User: The target is a GBS Bsp-like repeat-containing protein from Streptococcus.

Target sequence: QKAFAEYSTGKPNVPVSEDLSIDVDKSAGTFTITAKNLKGFENYKEIKIPFWSHAKGMDDIKWYTPVRQSDGSYKVVAKAIDHENVDGRYEGQIFYYDAQGQRKFVQKAFAEYSTGKP

Starting minibinder: SLLKRAKKAVDDIVDILVNANKPPGEAVNKGGKRVKVPGAAGAAAPDMPKNLTKDQFRKALKNTLPDISDKDIKKLAKMLEPEFKRLLKALQ

Modelled complex:
Amino acid sequence: QKAFAEYSTGKPNVPVSEDLSIDVDKSAGTFTITAKNLKGFENYKEIKIPFWSHAKGMDDIKWYTPVRQSDGSYKVVAKAIDHENVDGRYEGQIFYYDAQGQRKFVQKAFAEYSTGKP
Amino acid sequence: SLLKRAKKAVDDIVDILVNANKPPGEAVNKGGKRVKVPGAAGAAAPDMPKNLTKDQFRKALKNTLPDISDKDIKKLAKMLEPEFKRLLKALQ
Repeated sequence: QKAFAEYSTGKPNVPVSEDLSIDVDKSAGTFTITAKNLKGFENYKEIKIPFWSHAKGMDDIKWYTPVRQSDGSYKVVAKAIDHENVDGRYEGQIFYYDAQGQRKFVQKAFAEYSTGKP
Repeated sequence: SLLKRAKKAVDDIVDILVNANKPPGEAVNKGGKRVKVPGAAGAAAPDMPKNLTKDQFRKALKNTLPDISDKDIKKLAKMLEPEFKRLLKALQ
């Protein structure tokens, strides 16, 4: 059963927050994944961003380690070719691992991708 | 050990699926209070299934542990699929 949002404007109804965003560059075939405002976290040891296309479940999942920027945000670039250039919705989640190795989910975001191939 | 790494990967995959099926914009719970996330539509991710087929689970496991051979991944996925299904049922 599908839940239908009011998807009549042509814009993707993708939930995006200040904490995690995914910007698509169709011409470059890239996804720029940015995590901001990572507050209230203590001695986190590492940050991981699993990222995959929805079309076949999780067949193309990859685990990215974002790089901390001077403004405190974390960024990583994923290439569509590394995810089989699949058309459709992509999802990224952000996890922190604390000093004890416990995994904590923070946020998720979506991107809509089309190859646009003629 | 290989088995220990694979069990951790199963936990990771279960977590991802559980989170993929939660409404977007669920508040970050700090100090036991929930806060609203701006711009949330409340819609679930409609294209993401609540579980995986045997082949999808094996592929997810391989892509989580890409250094492990295809032969070993097939054995681990077969061994751990019951735990994967059990954890999904318990957490959804």

Advisor: Every structure and binding effect here is a computational prediction, not a measurement.

User: Binder L17 and L52 both rest against target M58. L17->F with L52->V: keep or toss?

Advisor: Toss; predicted binding worsens, so the starting design remains the reference. F17 still meets target M58, but V52 has no lasting contact and the binder shifts. Valine may be too short to help enclose the methionine, though either mutation could be responsible.

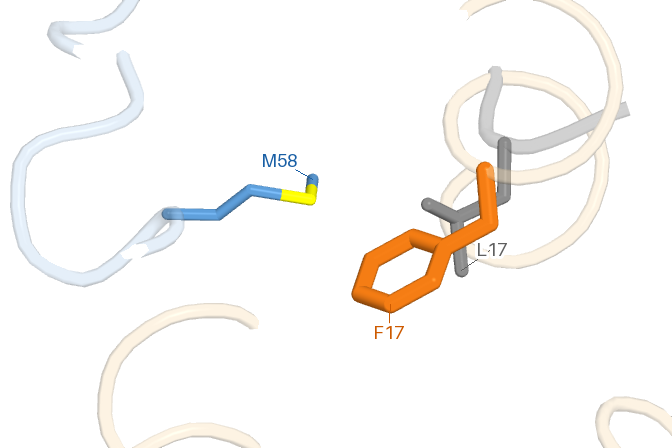
Binder L17->F beside target M58, with the old side chain gray, the new one orange and target residues blue. These views use one predicted model apiece and draw its polar contacts as dashes; some don't hold up in repeat predictions, and the text doesn't count them.

User: Binder P24 grazes target K108 and F110, while M48 lies against target W52, H54, G57 and M58. Do P24->L and M48->Q make a weaker binder in the prediction?

Advisor: No, predicted binding is about the same, and the reference stays. In a shifted pose, L24 brushes target K108, and Q48 hydrogen-bonds to target W52 and the H54 backbone. These polar bonds may offset lost packing around target M58.

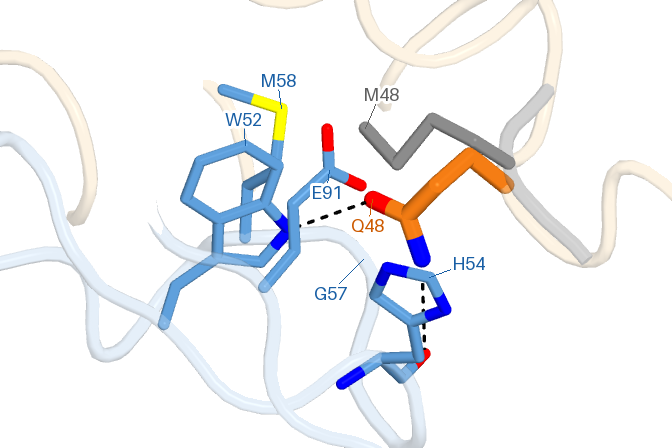
Binder M48->Q with target W52, H54, G57 and M58.

User: Binder A20 has a backbone hydrogen bond with target K108, and Q56 bonds to the backbone of target K56. Classify the effect of A20->R with Q56->K on predicted binding as increased, decreased or unchanged.

Advisor: Greatly decreased in the prediction, so neither is kept. R20 retains the backbone bond, but the new lysine finds no stable partner. The binder moves, and its M48 and L52 lose packing. Arginine may be too large for alanine's place, although the lost bond at 56 could also matter.

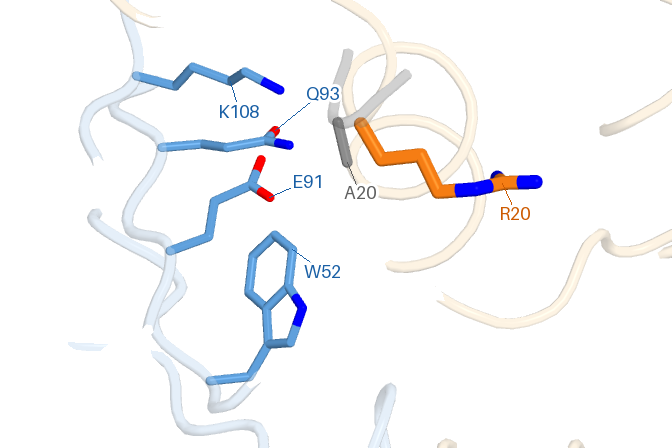
Binder A20->R with target W52, E91, Q93 and K108.

User: In the binder's first helix, D15 touches target F95 and forms a salt bridge with R103. V28, in its first strand, has no lasting contact. What consequence do D15->T and V28->I have?

Advisor: Predicted binding becomes stronger, and this variant becomes the reference. T15 keeps both neighbours and hydrogen-bonds to target R103, while I28 grazes target F105. The pose adjusts, bringing binder A27 onto target F105 and binder N29 onto target K104 and the F105 backbone. That engagement of the strand may explain the gain.

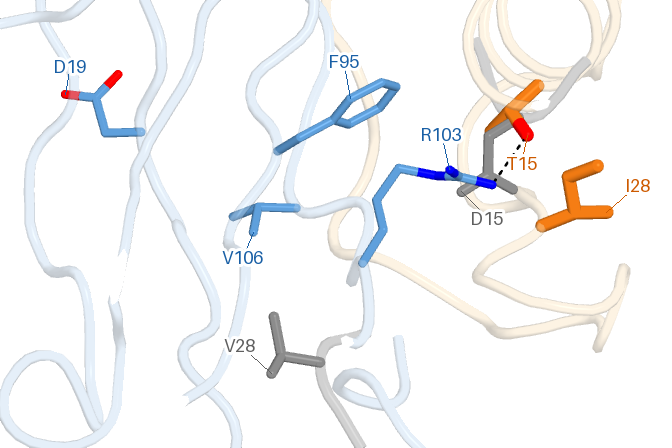
Binder D15->T and V28->I with target F95, R103 and V106.

User: Binder D11 forms a salt bridge with target R103. N63, in the second helix, touches target I61 and bonds to the D59 backbone. If I introduce D11->H and N63->F, what happens?

Advisor: Predicted binding decreases sharply, and the reference stands. H11 makes a hydrogen bond in place of the salt bridge, and F63 lies against target D59, D60 and I61. A large nonpolar ring probably suits this acidic loop poorly, though its effect is not isolated.

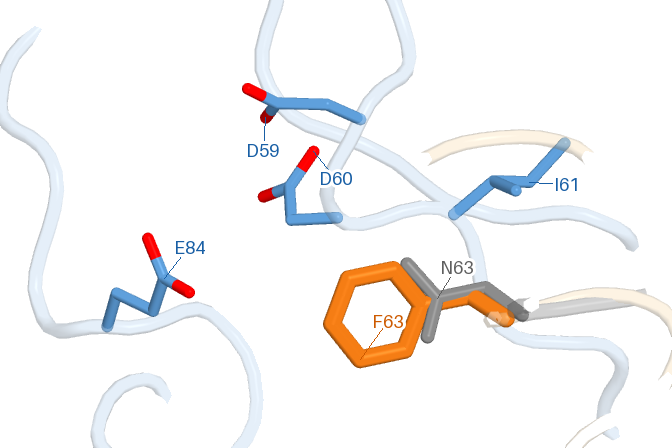
Binder N63->F with target D59, D60 and I61.

User: Binder D12 touches target W63 and pairs with the charge of R103, while K22 has a backbone hydrogen bond with target K108. D12->N with K22->F: keep or toss?

Advisor: Either; predicted binding is essentially unaffected, so the reference stays. N12 still touches target W63 and hydrogen-bonds to R103, while F22 only skims target K108. Binder N19 gains a bond to target Q93. A neutral polar group seems adequate at 12.

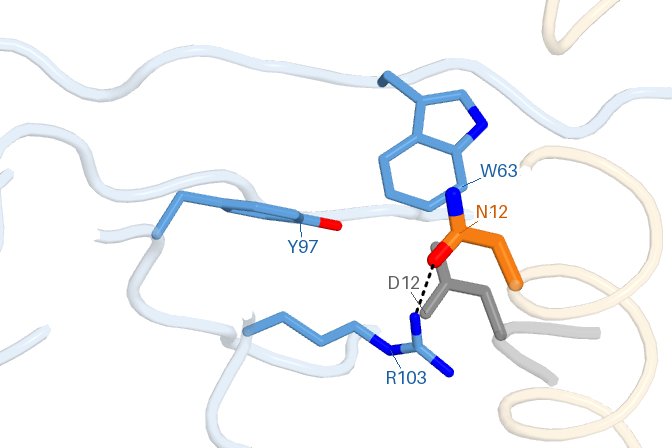
Binder D12->N with target W63, Y97 and R103.

User: Binder A27 sits against target F105, and T64 both touches and hydrogen-bonds to target W63. Are A27->Y and T64->L predicted to weaken binding?

Advisor: Yes, it is predicted to be much weaker, and both are dropped. L64 touches target W63 but lacks a hydroxyl for the bond. The pose changes, Y27 has no stable contact, and binder N29 lets go of target K104 and F105. Either the displaced strand or the missing bond could account for the loss.

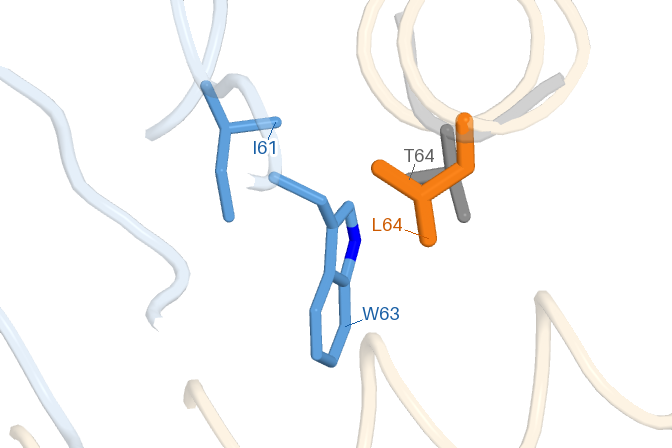
Binder T64->L with target I61 and W63.

User: Binder K36, in the second strand, has no lasting contact, and loop residue A45 brushes target H54, R89 and F110. How would you classify K36->R with A45->L?

Advisor: Predicted binding is about unchanged, as is the choice of reference. R36 finds no partner, L45 makes a backbone hydrogen bond with target R89, and binder D47 bonds to target H54. The added contacts bring no evident benefit.

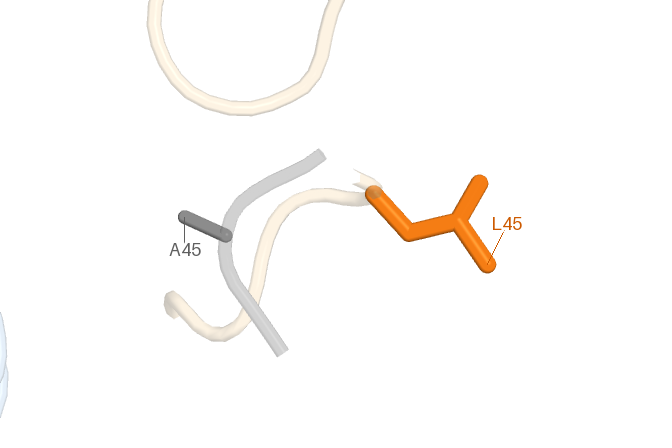
Binder A45->L, with the old binder laid onto the new pose.

User: Binder A41 skims target K108 and F110, and N63 touches target I61 and bonds to the D59 backbone. What follows from A41->K with N63->G?

Advisor: Modelled binding becomes stronger, and both join the reference. K41 has no stable contact, G63 only brushes target I61, K62 and W63, and binder D47 gains a salt bridge with target R89. The mutated residues' contacts don't explain the gain, though removing the side chain at 63 may ease the fit against the target loop.

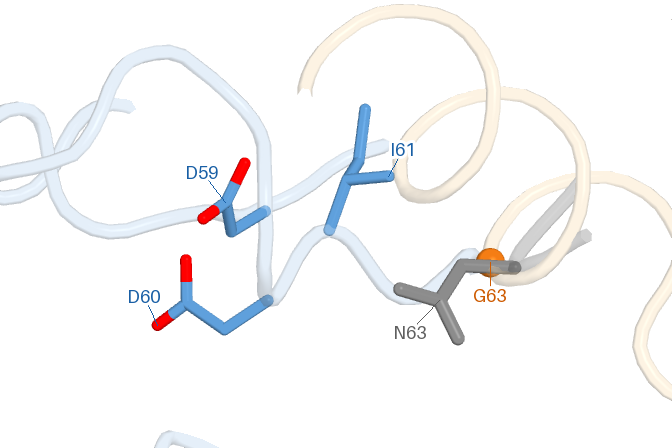
Binder N63->G with target D59, D60 and I61.

User: Binder P38 touches target V16 and has a backbone hydrogen bond with Q107, while P49 rests on target G57. Suppose I introduce P38->Y and P49->L. What happens?

Advisor: Predicted binding decreases, so both prolines stay. Neither replacement holds a contact, the pose shifts, and binder N29 and V37 lose their interactions with target F105. The rigid prolines may hold this long loop in a shape that fits.

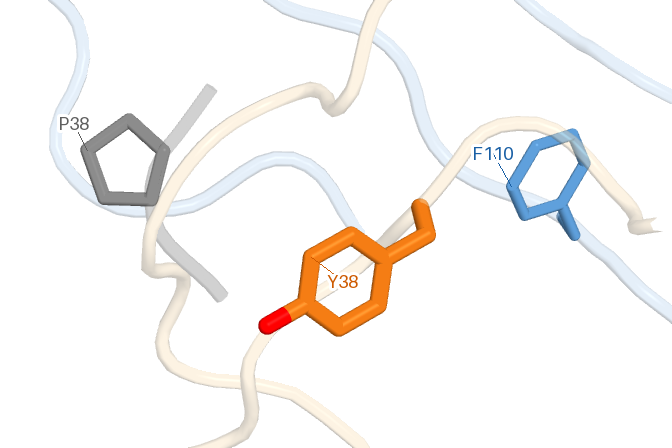
Binder P38->Y with target F110, the old binder laid onto the new pose.

User: Binder D11 has its salt bridge with target R103, and T15 contacts target F95 and R103. D11->N with T15->G: keep or toss?

Advisor: Either; computed binding hardly changes, and the reference stays. N11 hydrogen-bonds to target R103, which G15 only grazes, and the shifted binder loses bonds to target R89. The contacts don't explain this tolerance, but neither the charge at 11 nor the threonine appears essential.

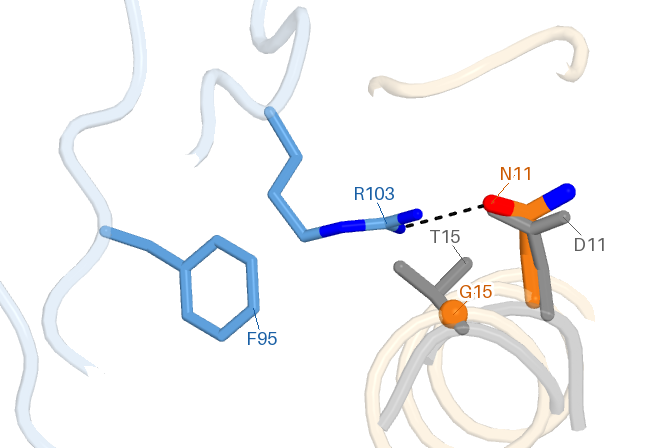
Binder T15->G and D11->N with target F95 and R103.

User: Binder N19 touches target F105 and has a backbone hydrogen bond with K108, while A20 now sits on target W52. Do N19->Y and A20->Y weaken predicted binding?

Advisor: Yes, the prediction is far weaker, and neither is kept. Y19 preserves its position's contacts, while Y20 trades target W52 for H54 and a backbone bond with K108. Binder A27 and N29 come away from the target. Bulk at this end of the helix probably forces the pose to move.

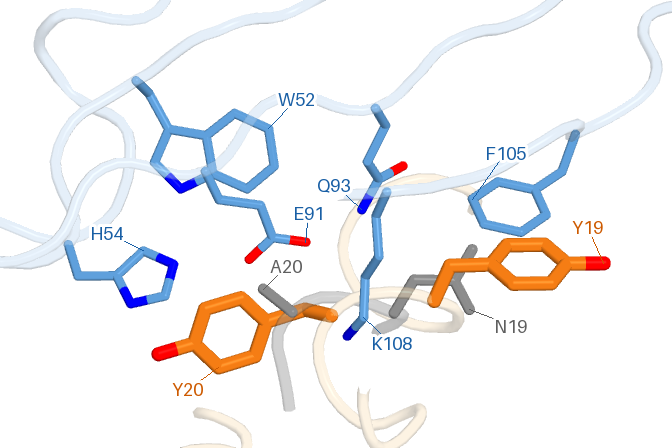
Binder A20->Y and N19->Y with target W52, H54, F105 and K108.

User: Binder N19 has those same contacts, and A45 has a backbone hydrogen bond with target R89. Classify N19->D with A45->F.

Advisor: Predicted binding is decreased, so the reference holds. D19 keeps asparagine's contacts, and F45 lies against target R89 and F110. The pose shifts, however, and binder I16, A27 and N29 each lose a contact. Either the new charge or the ring may disturb the wider fit.

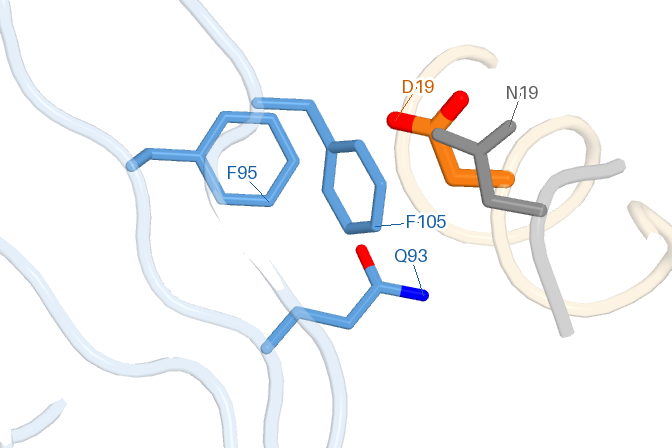
Binder N19->D with target Q93, F95 and F105.

User: In the binder's loops, K22 has its backbone bond with target K108, and A40 just reaches target Q107. What consequence do K22->M and A40->M have?

Advisor: Predicted binding becomes stronger, making this variant the reference. M22 keeps the backbone bond, and M40 nestles against target P15, Q107 and K108. Binder P24 also meets target P15, and binder K41 pairs backbones with target V16. A flexible nonpolar chain at 40 plausibly fills a gap, although M22 may contribute.

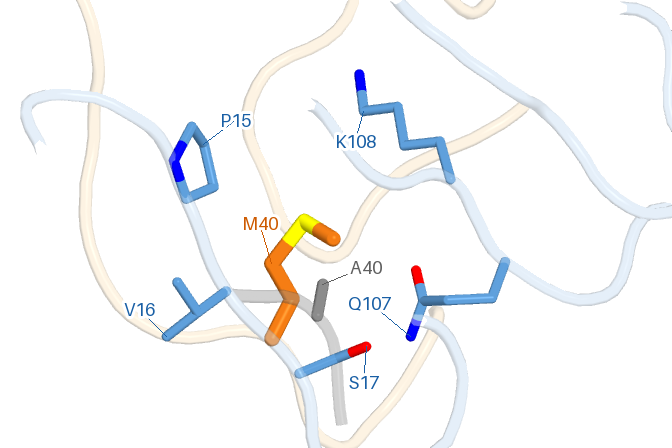
Binder A40->M with target P15, V16, Q107 and K108.

User: Binder M22 has that bond with target K108, and A43 skims target N13, V14 and P15. If I introduce M22->E and A43->I, what happens?

Advisor: Predicted binding decreases, and both are dropped. E22 retains the backbone bond, and I43 touches target F110. The contacts offer no clear cause; the acid at 22 or the branching at 43 might be unfavorable.

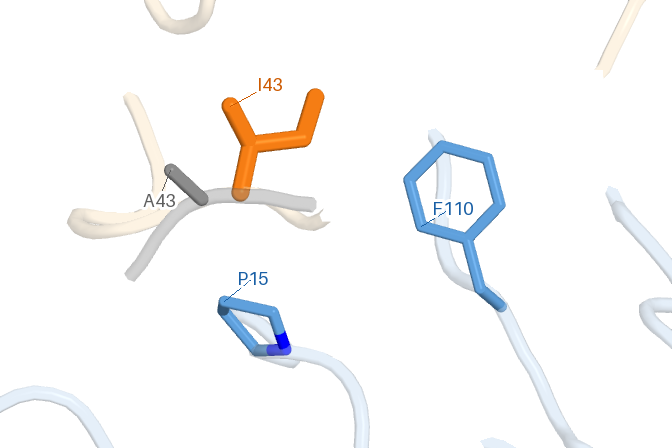
Binder A43->I with target P15 and F110.

User: In the binder's second helix, A60 brushes target M58, D59 and I61, and G63 brushes target I61, K62 and W63. A60->V with G63->N: keep or toss?

Advisor: Toss; modelled binding worsens. V60 presses on target M58 and I61, and N63 regains its contacts with target D59 and I61, while binder D47 loses packing with target R89. This helix face seems to fit better with small residues, even though larger ones touch more.

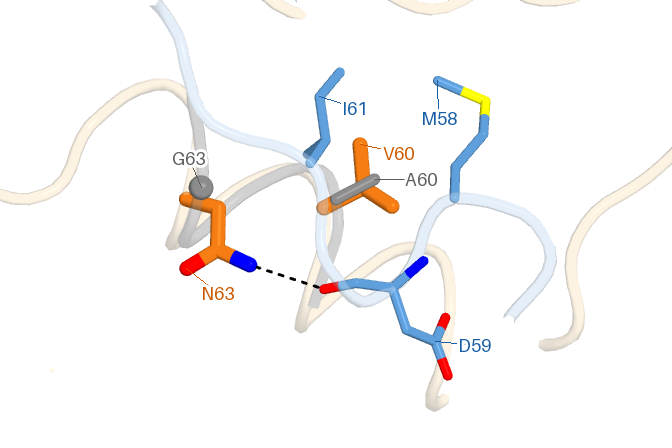
Binder G63->N and A60->V with target M58, D59 and I61.

User: Binder K41 pairs backbones with target V16, and A44 rests on target P15. Are K41->F and A44->L expected to weaken binding?

Advisor: No, expected binding is about the same, and the reference stays. F41 keeps the backbone bond and reaches target E18, L44 touches target P15 and F110, and binder G39 pairs backbones with target E18. These loop positions seem to have room for bulk without profiting from it.

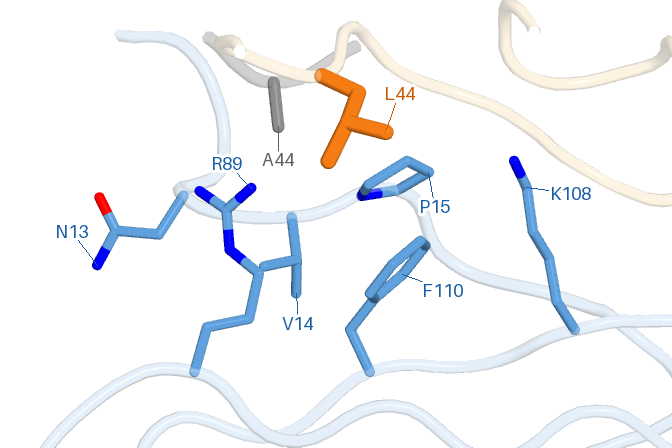
Binder A44->L with target V14, P15 and F110.

User: Binder G39 lightly touches target V16, S17 and E18, as A60 does target M58, D59 and I61. Classify G39->A with A60->I.

Advisor: Predicted binding is decreased, so neither is kept. A39 has no lasting contact, and I60 lies against target M58 and I61. Binder M40 gains target F110, but binder A20, P24 and D47 lose packing. Crowding at 60 would fit the valine variant too, though losing glycine's flexibility may also count.

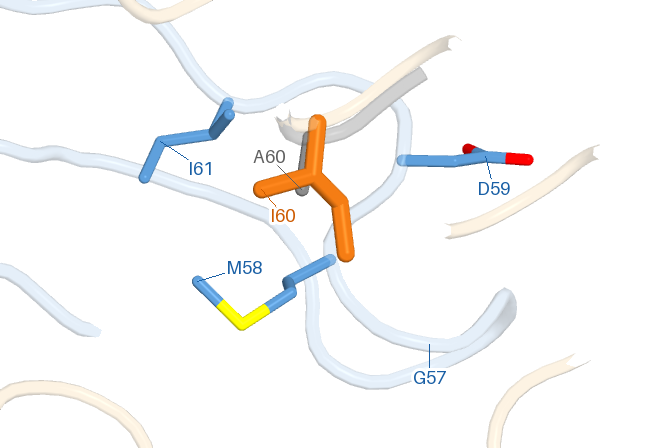
Binder A60->I with target G57, M58, D59 and I61.

User: Which design is best overall?

Advisor: The last reference, carrying D15->T, K22->M, V28->I, A40->M, A41->K and N63->G. Its predicted binding is far better than the starting design's, and its interface is modelled with confidence.

Final sequence: SLLKRAKKAVDDIVTILVNANMPPGEAINKGGKRVKVPGMKGAAAPDMPKNLTKDQFRKALKGTLPDISDKDIKKLAKMLEPEFKRLLKALQ

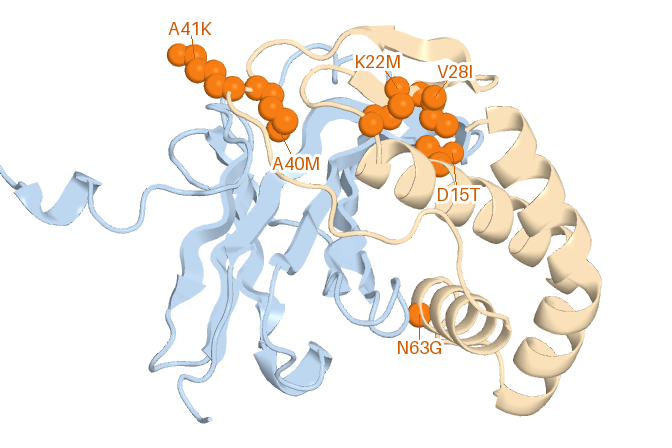
The final complex, with the target pale blue, the binder pale orange and side chains that differ from the start as orange spheres.

User: What does this target want from a binder?

Advisor: The predictions favor a nonpolar center. Binder I16 lies among target P50, W52, M58, W63 and F95, while binder I13, L17, M48 and L52 surround target M58, with glutamine tolerated at 48. Polar groups sit at the edge: binder T64 bonds to target W63, and positions 11 and 12 meet target R103, where either aspartate or asparagine serves.

The favored designs also extend the interface. Binder A27, N29 and V37 engage the target strand around F105, and a flexible nonpolar residue at 40 spans target P15, Q107 and K108.

Because the mutations come in pairs, preferences at single positions are inferences. The predictions favor small residues at binder 20, 27, 60 and 63, asparagine at 19, and prolines at 38 and 49. They argue against adding bulk where the binder already sits close, since a new local contact can cost better ones elsewhere.